# Nanobody substitutions against the toxin RelE

A lone aspartate, set in a lysine-rich helix, stands out on the face of RelE considered here. Around it lie hydrophobic residues from two helices and a strand near the N-terminus. The target is a bacterial addiction module toxin, and the binder is a 116-residue nanobody.

Target sequence: MSYKVITLSYFDKQAKRLVKKYPSLKQELISLIESLQNNPTQGVGIGNNCFKIRIAIASKGKGKRGGARIISHVHIDKEKVYLLSMYDKAEQENISDLQIKALLNLIH

Starting nanobody: QVQLVESGGGLVQPRGSLRLSCAASGFTSSIMRMSWYRQAPGKEREMVSTIIVDSGSTNYSDSVKGRFTISRDNAKNTVYLHMNSLKPEDTAVYYCNAKYIFLGPWGQGTQVTVSS

Co-folded model of the target and the binder:
């Protein structure tokens, strides 16, 4: 059974900006999205059925630890994975629980 | 990822009809919108018609309203452009475009030529 991957407009804006800055991210994102359909709970659990996924930015040469982060939300009953936010670790250290909850309210 | 392939173009006489197809393959379940654009020689690519996958809502440019109809076969992941009352100014390469997550992939295009 495969999950449908859905992106919020907040995520889309962040992803477009980062892919423009780091073109290597485009293929990394496509590969992740395709894998999420069959493996929806990737990354580290952070509550509320949300996960933090690390992605390398190959053009920076720093591996996954210094790359970008993606926040996902898995809705098991509907078989959907929502991509809520994407950020460069170098530009943003965290996403707050308050921000995650605000984003979750947008998918209802 | 998603790949789009257009077909159905060709040479047609004025006031004739033609049906274009855009077949989507790959990860089509995340496609949110499909659109037709066209580009005539020396002109910028312009929107022709759009269909929203979830709602089925359609939109048309003023230049084609009443003559063209966009439709979608959900089972085949294929979008059609039914073109009627064709005019020489409809001559262009027609491109399929989709909104697939944050991406906007394009097909390679299909030539439509309307000549007397």

All structures and outcomes here come from computational prediction of the interface, with nothing measured. Residues are numbered sequentially along each chain, without an antibody numbering scheme. Each candidate is made from, and compared with, the best design so far, called the reference. The first reference is the starting nanobody, which has no reliably predicted position on the target.

## 1. F27Y and S29W

With F27Y and S29W in CDR1, the candidate is predicted to bind worse than the start. One substitution adds a hydroxyl to an aromatic ring, and the other replaces a small serine with a bulky indole. Neither design docks convincingly, so no contacts explain the difference. The start remains the reference.

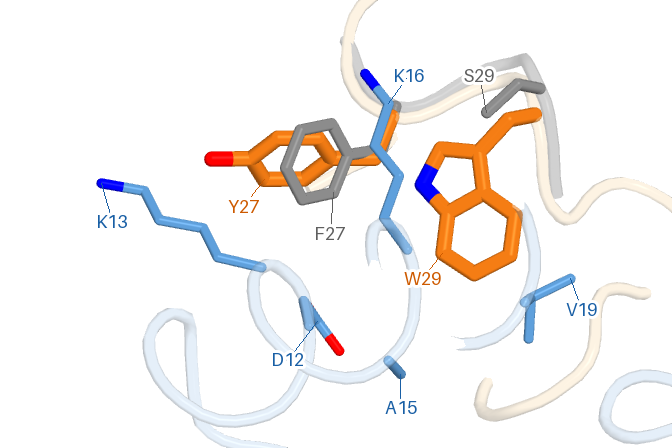
F27Y and S29W with target D12, A15 and K16, showing old side chains in gray, new ones in orange and target residues in blue. Each close-up shows one of several predicted models, with close polar atoms joined by dashes; only those that persist from model to model count as bonds in the text.

## 2. M32Q and Y100W

Predicted affinity increases with M32Q in CDR1 and Y100W in CDR3. The binder now has a defined place on the target. Its Q32 rests against target I6 and hydrogen bonds to the backbone of T7, while W100 only grazes target I30. An amide suits the exposed backbone of a strand better than methionine does, which may help, but the two effects cannot be separated. Both substitutions enter the reference.

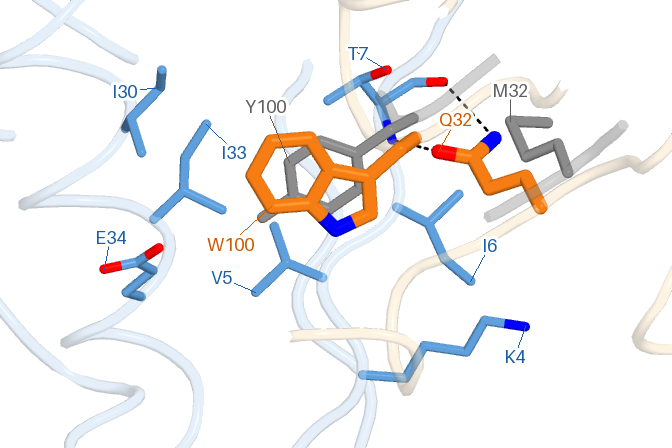
M32Q and Y100W with target I6, T7 and I30.

## 3. S30E and D54L

Combining S30E in CDR1 with D54L in CDR2 is expected to give a much weaker binder. In the reference, S30 hydrogen bonds to the target's V5 backbone and to Q37, and D54 forms salt bridges with target K4 and K80. Glutamate may be too long for the serine's place, and leucine cannot pair with lysines. Either change could be why the candidate has no dependable pose, and neither is kept.

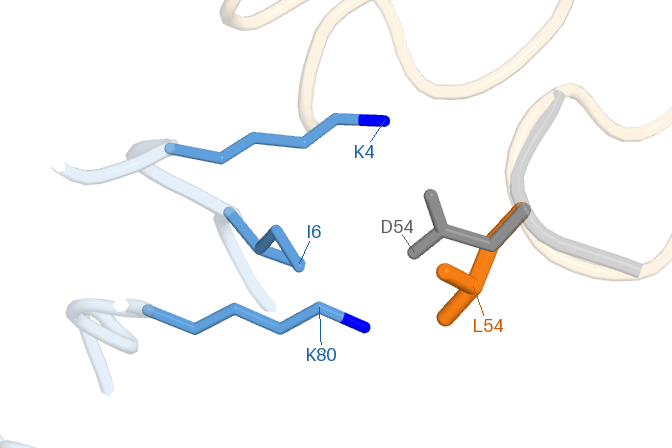
D54L with target K4, I6 and K80.

## 4. F27G and Q32G

The candidate carrying F27G and Q32G, both in CDR1, is predicted to bind far worse. Glycine removes the ring that lies against target E34 and the amide side chain that reaches I6 and T7. It may also loosen the loop. The prediction no longer settles on a binding position, and the reference stays.

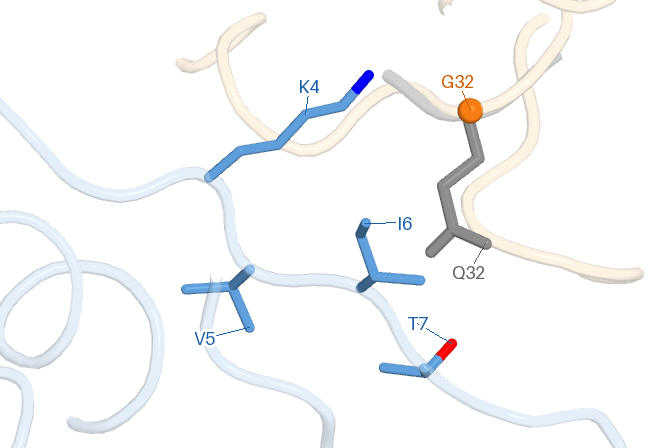
Q32G with target K4, V5, I6 and T7.

## 5. D54W

D54W alone sharply decreases predicted affinity. Tryptophan replaces the CDR2 carboxylate that pairs with target K4 and K80, and the docking becomes uncertain. Together with the D54L candidate, this suggests that the lysines favor a negative partner over a hydrophobic one, although the indole's bulk could also interfere. D54 is retained.

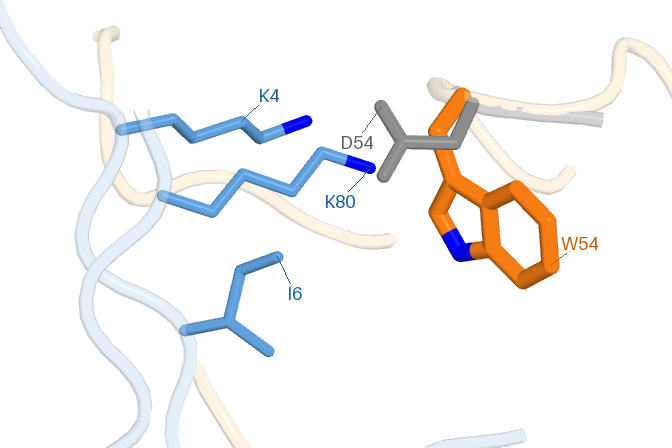
D54W with target K4, I6 and K80.

## 6. Q32V and F102L

With Q32V in CDR1 and F102L in CDR3, the nanobody is expected to be a far weaker binder. The reference's F102 nestles among target F11, D12, A15, L29 and I33, a largely hydrophobic patch on the helices. Leucine may fill this space less well, while valine lacks the amide that Q32 offers the T7 backbone. No trustworthy pose remains to distinguish these explanations, and both substitutions are dropped.

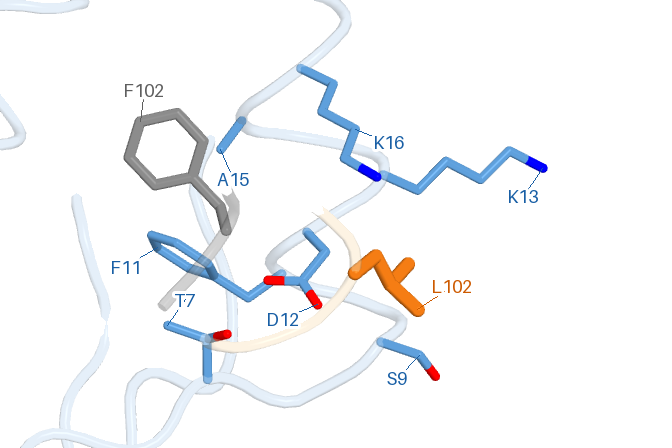
F102L with target F11, D12, A15 and K16.

## 7. S29I and F102H

S29I in CDR1 and F102H in CDR3 together lower predicted affinity by a large margin. Isoleucine cannot reproduce the hydrogen bond from S29 to target Q37. Histidine keeps a ring at 102, but a smaller, more polar one that probably suits target L29 and I33 poorly. The candidate cannot be placed with confidence and is set aside.

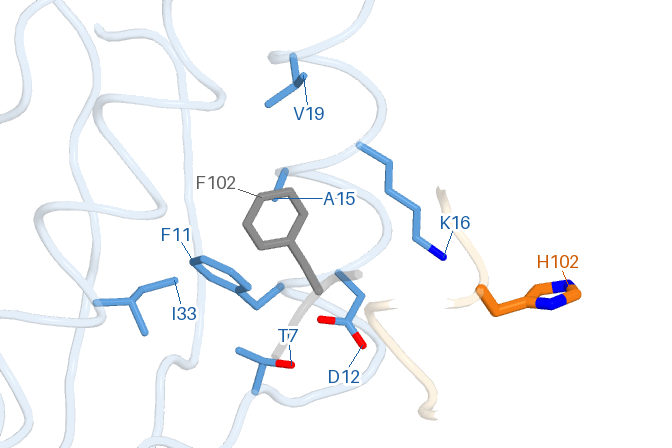
F102H with target F11, D12, A15 and I33.

## 8. Q32G

On its own, Q32G is predicted to bind much worse. Without the side chain that covers target I6 and bonds to the T7 backbone, the complex is no longer well defined. This substitution is therefore enough to produce the kind of loss seen in candidate 4, even with F27 present. The reference keeps Q32.

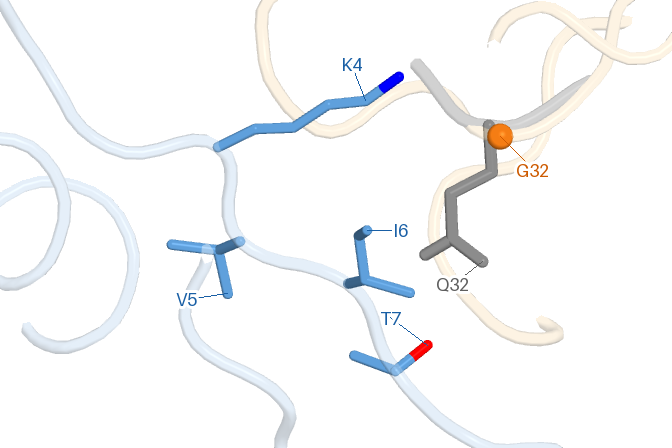
Q32G with target V5, I6 and T7.

## 9. I101E

Predicted affinity falls steeply with I101E in CDR3. The reference's I101 hydrogen bonds through its backbone to target T7 and leans its side chain on I33. Glutamate has the same backbone, so the likely problem is a charge pushed into a hydrophobic spot. The candidate lacks a credible binding position and is not kept.

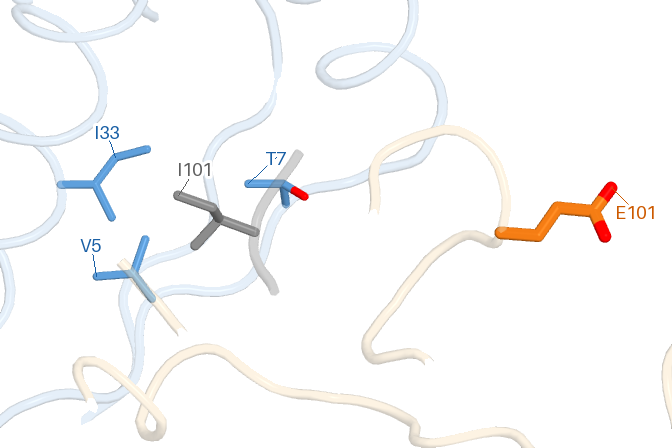
I101E with target V5, T7 and I33.

## 10. I101V and F102W

The CDR3 pair I101V and F102W is expected to make a stronger binder. V101 keeps the backbone bond to target T7 and the contact with I33, and also packs against V5 and T7. W102 gives up target F11 but reaches K26 and I30, while still meeting D12, A15, L29 and I33. The backbone of binder Q1 also gains a hydrogen bond to target E34.

A smaller residue beside a larger ring may seat the loop better, though neither substitution can be credited alone. This candidate becomes the reference.

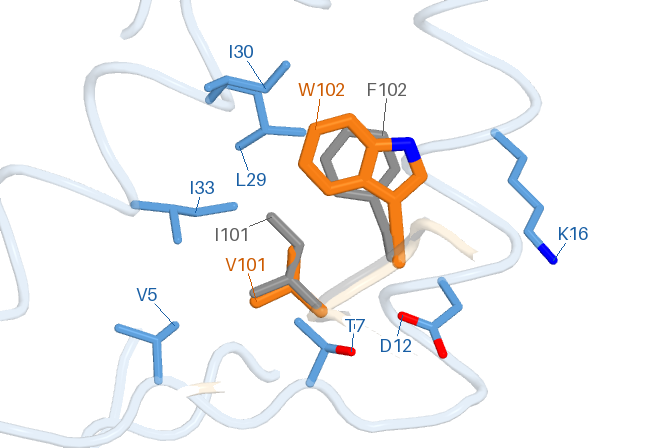
I101V and F102W with target V5, T7, L29, I30 and I33.

## 11. S30A

The S30A candidate is predicted to bind worse. Removing this CDR1 hydroxyl eliminates the hydrogen bond to the target's V5 backbone, and alanine only brushes V5. Elsewhere, binder F27 gains contact with target I33 and Q32 gains a hydrogen bond to T7, but Q1 loses its bond to E34 and L103 leaves I30. The hydroxyl appears to help hold CDR1 against the strand, and S30 stays.

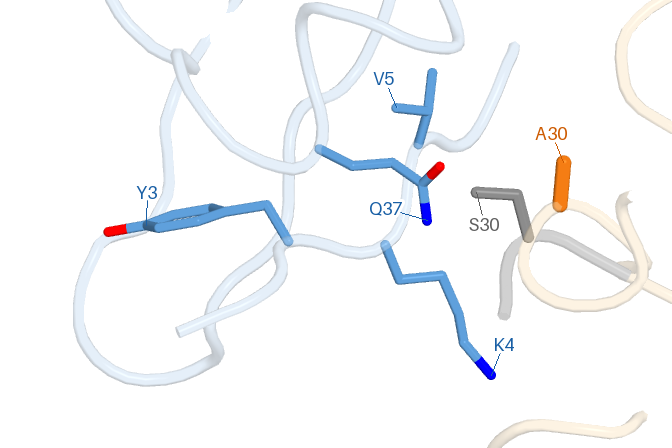
S30A with target K4, V5 and Q37.

## 12. S29G

S29G decreases predicted affinity. The CDR1 serine hydrogen bonds to target Q37, whereas glycine makes only marginal contact with it. Binder T28 picks up a hydrogen bond to target E34, but F27 loses its packing there and Q1 loses its contacts with I30 and E34. The serine seems to position neighboring residues as well as making its own bond. The reference is unchanged.

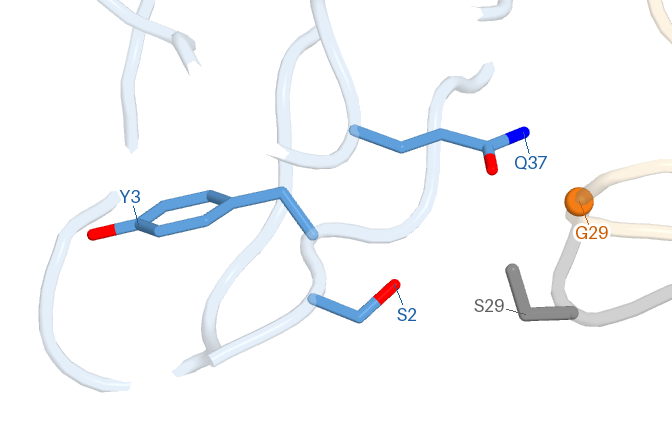
S29G with target S2, Y3 and Q37.

## 13. S29Q, S30E and V101N

Together, S29Q and S30E in CDR1 and V101N in CDR3 are expected to weaken binding greatly. Longer side chains replace the serines that bond to target Q37 and the V5 backbone, and a polar amide replaces the valine beside V5, T7 and I33. Crowding and a buried polar group are both plausible causes, but the docking is too uncertain to tell. None is carried forward.

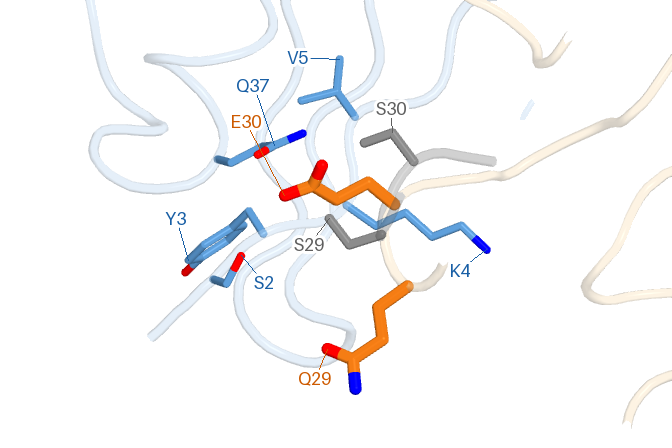
S29Q and S30E with target Y3, V5 and Q37.

## 14. V101A

With V101A in CDR3, the nanobody is predicted to bind better. Alanine keeps the backbone hydrogen bond to target T7 but gives up valine's packing on V5, T7 and I33, so the contacts alone do not explain the gain. One possibility is that the backbone bond matters most here, and a small uncharged residue lets the loop settle more easily. A101 joins the reference.

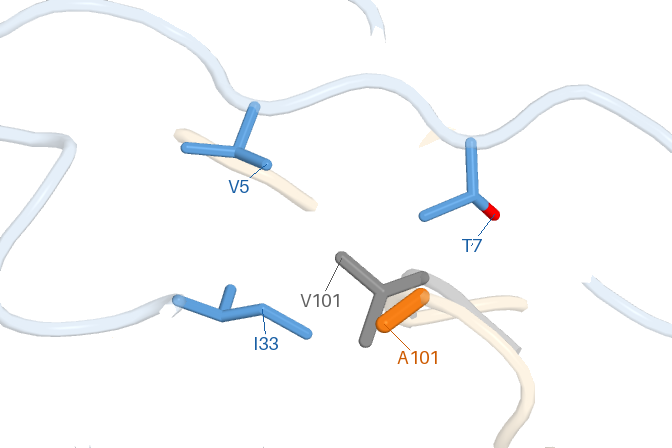
V101A with target V5, T7 and I33.

## 15. F27Y and K99R

F27Y in CDR1 with K99R in CDR3 is predicted to bind far worse. In the reference, F27 lies against target E34, while K99 hydrogen bonds to T7 and forms a salt bridge with D12, the site's lone aspartate. Both changes are conservative, yet no reliable pose survives. Either the added hydroxyl or the broader guanidinium group may fit poorly, and both are discarded.

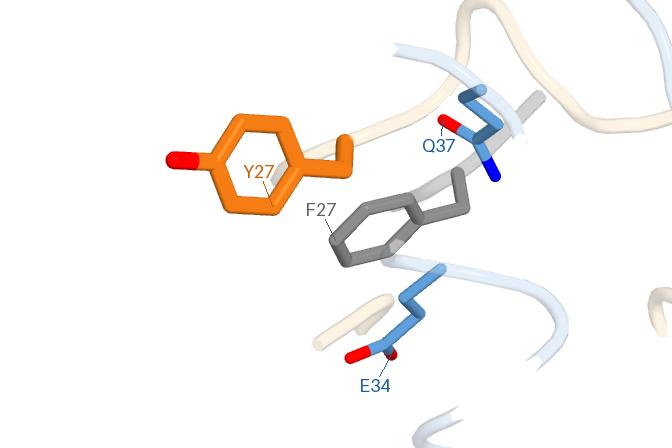
F27Y with target E34 and Q37.

## 16. F27D

F27D is expected to be a much weaker binder. It exchanges the CDR1 ring resting on target E34 for a short carboxylate, and the binding position becomes doubtful. Lost packing and repulsion from the glutamate are both likely contributors. The reference retains F27.

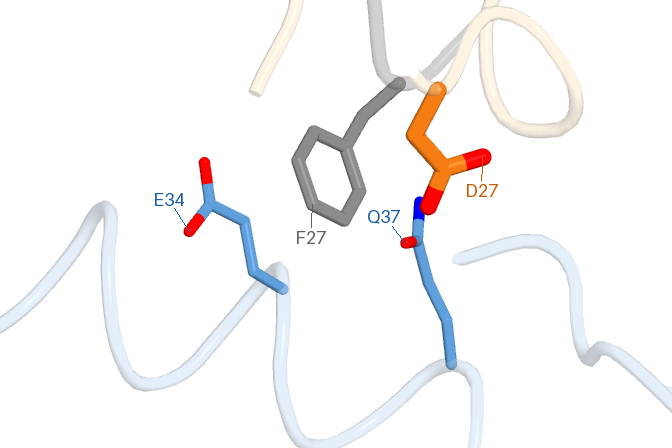
F27D with target E34 and Q37.

## 17. Q32E, A101G and W102F

Predicted affinity increases with Q32E in CDR1 plus A101G and W102F in CDR3. E32 still packs on target I6 and bonds to the T7 backbone, though glutamine's additional bond to T7 is gone. G101 preserves its own backbone bond to T7. F102 loses target K16 and I30 but holds D12, A15, V19, K26, L29 and I33, and binder K99 gains a bond to the T7 backbone.

Glycine continues the trend toward small residues at 101, and E32 may suit the lysine-rich surroundings, but no single contribution is isolated. All three enter the reference.

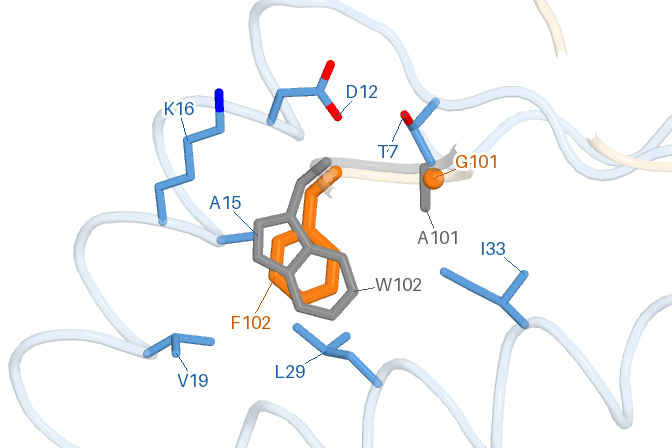
A101G and W102F with target T7, D12, A15, L29 and I33.

## 18. S29A

The S29A candidate is predicted to bind much worse. Alanine lacks the CDR1 hydroxyl that bonds to target Q37, and the nanobody loses its well-defined placement. This agrees with S29G in pointing to the hydroxyl, although the contacts do not explain why the loss is larger here, and the two are made from different references. S29 stays.

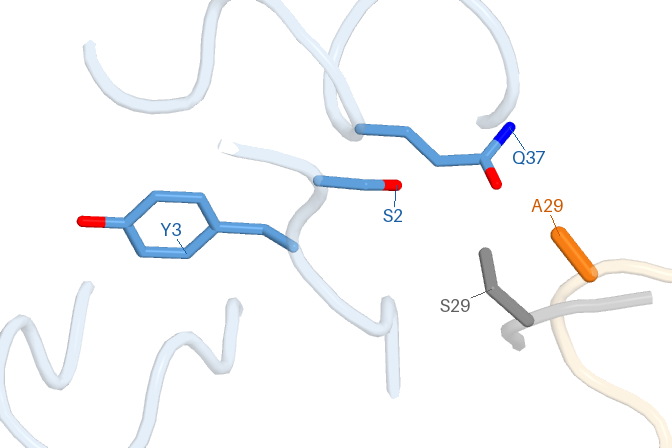
S29A with target S2, Y3 and Q37.

## The resulting design

Candidate 17 is the best design overall. It has a confidently modelled interface and is predicted to bind far better than the start, from which it differs by M32E, Y100W and I101G.

Final nanobody: QVQLVESGGGLVQPRGSLRLSCAASGFTSSIERMSWYRQAPGKEREMVSTIIVDSGSTNYSDSVKGRFTISRDNAKNTVYLHMNSLKPEDTAVYYCNAKWGFLGPWGQGTQVTVSS

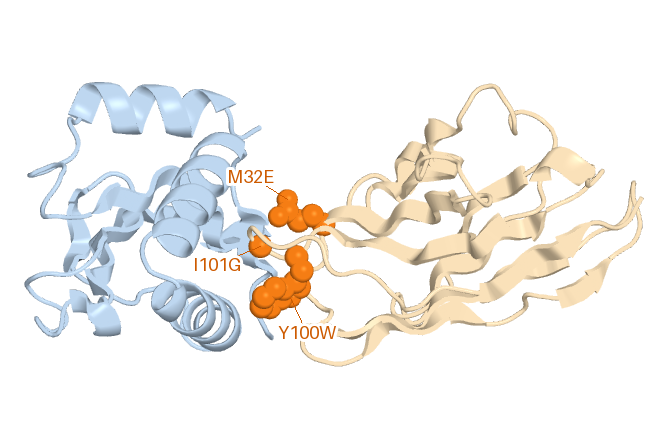
The whole final complex, with the target in pale blue, the binder in pale orange and side chains that differ from the start as orange spheres.

## What RelE wants from a binder

Along the target's N-terminal strand, the predictions favor close hydrogen bonding. Binder S30 bonds to the V5 backbone, I31 uses its backbone to meet K4, and position 32 suits a glutamine or glutamate that covers I6 and reaches the T7 backbone. Position 101 bonds to T7 through its own backbone and does best when small, with alanine or glycine.

On the helices, the predictions favor large aromatic side chains. Phenylalanine or tryptophan at 102 covers the patch around target A15, L29 and I33. In the final design, W100 packs on I30, I33 and E34, and F27 on E34 and Q37. The favored polar partners are serine at 29 for target Q37, aspartate at 54 for K4 and K80, and lysine at 99 for D12 and T7, though K99 is only tested alongside another change.

The predictions argue against removing either serine hydroxyl, against acidic residues at 27 or 101, against glycine at 32, and against replacing D54 with a bulky hydrophobic residue. Leucine or histidine at 102 and arginine at 99 appear only in unfavorable combinations, so the case against them is less certain.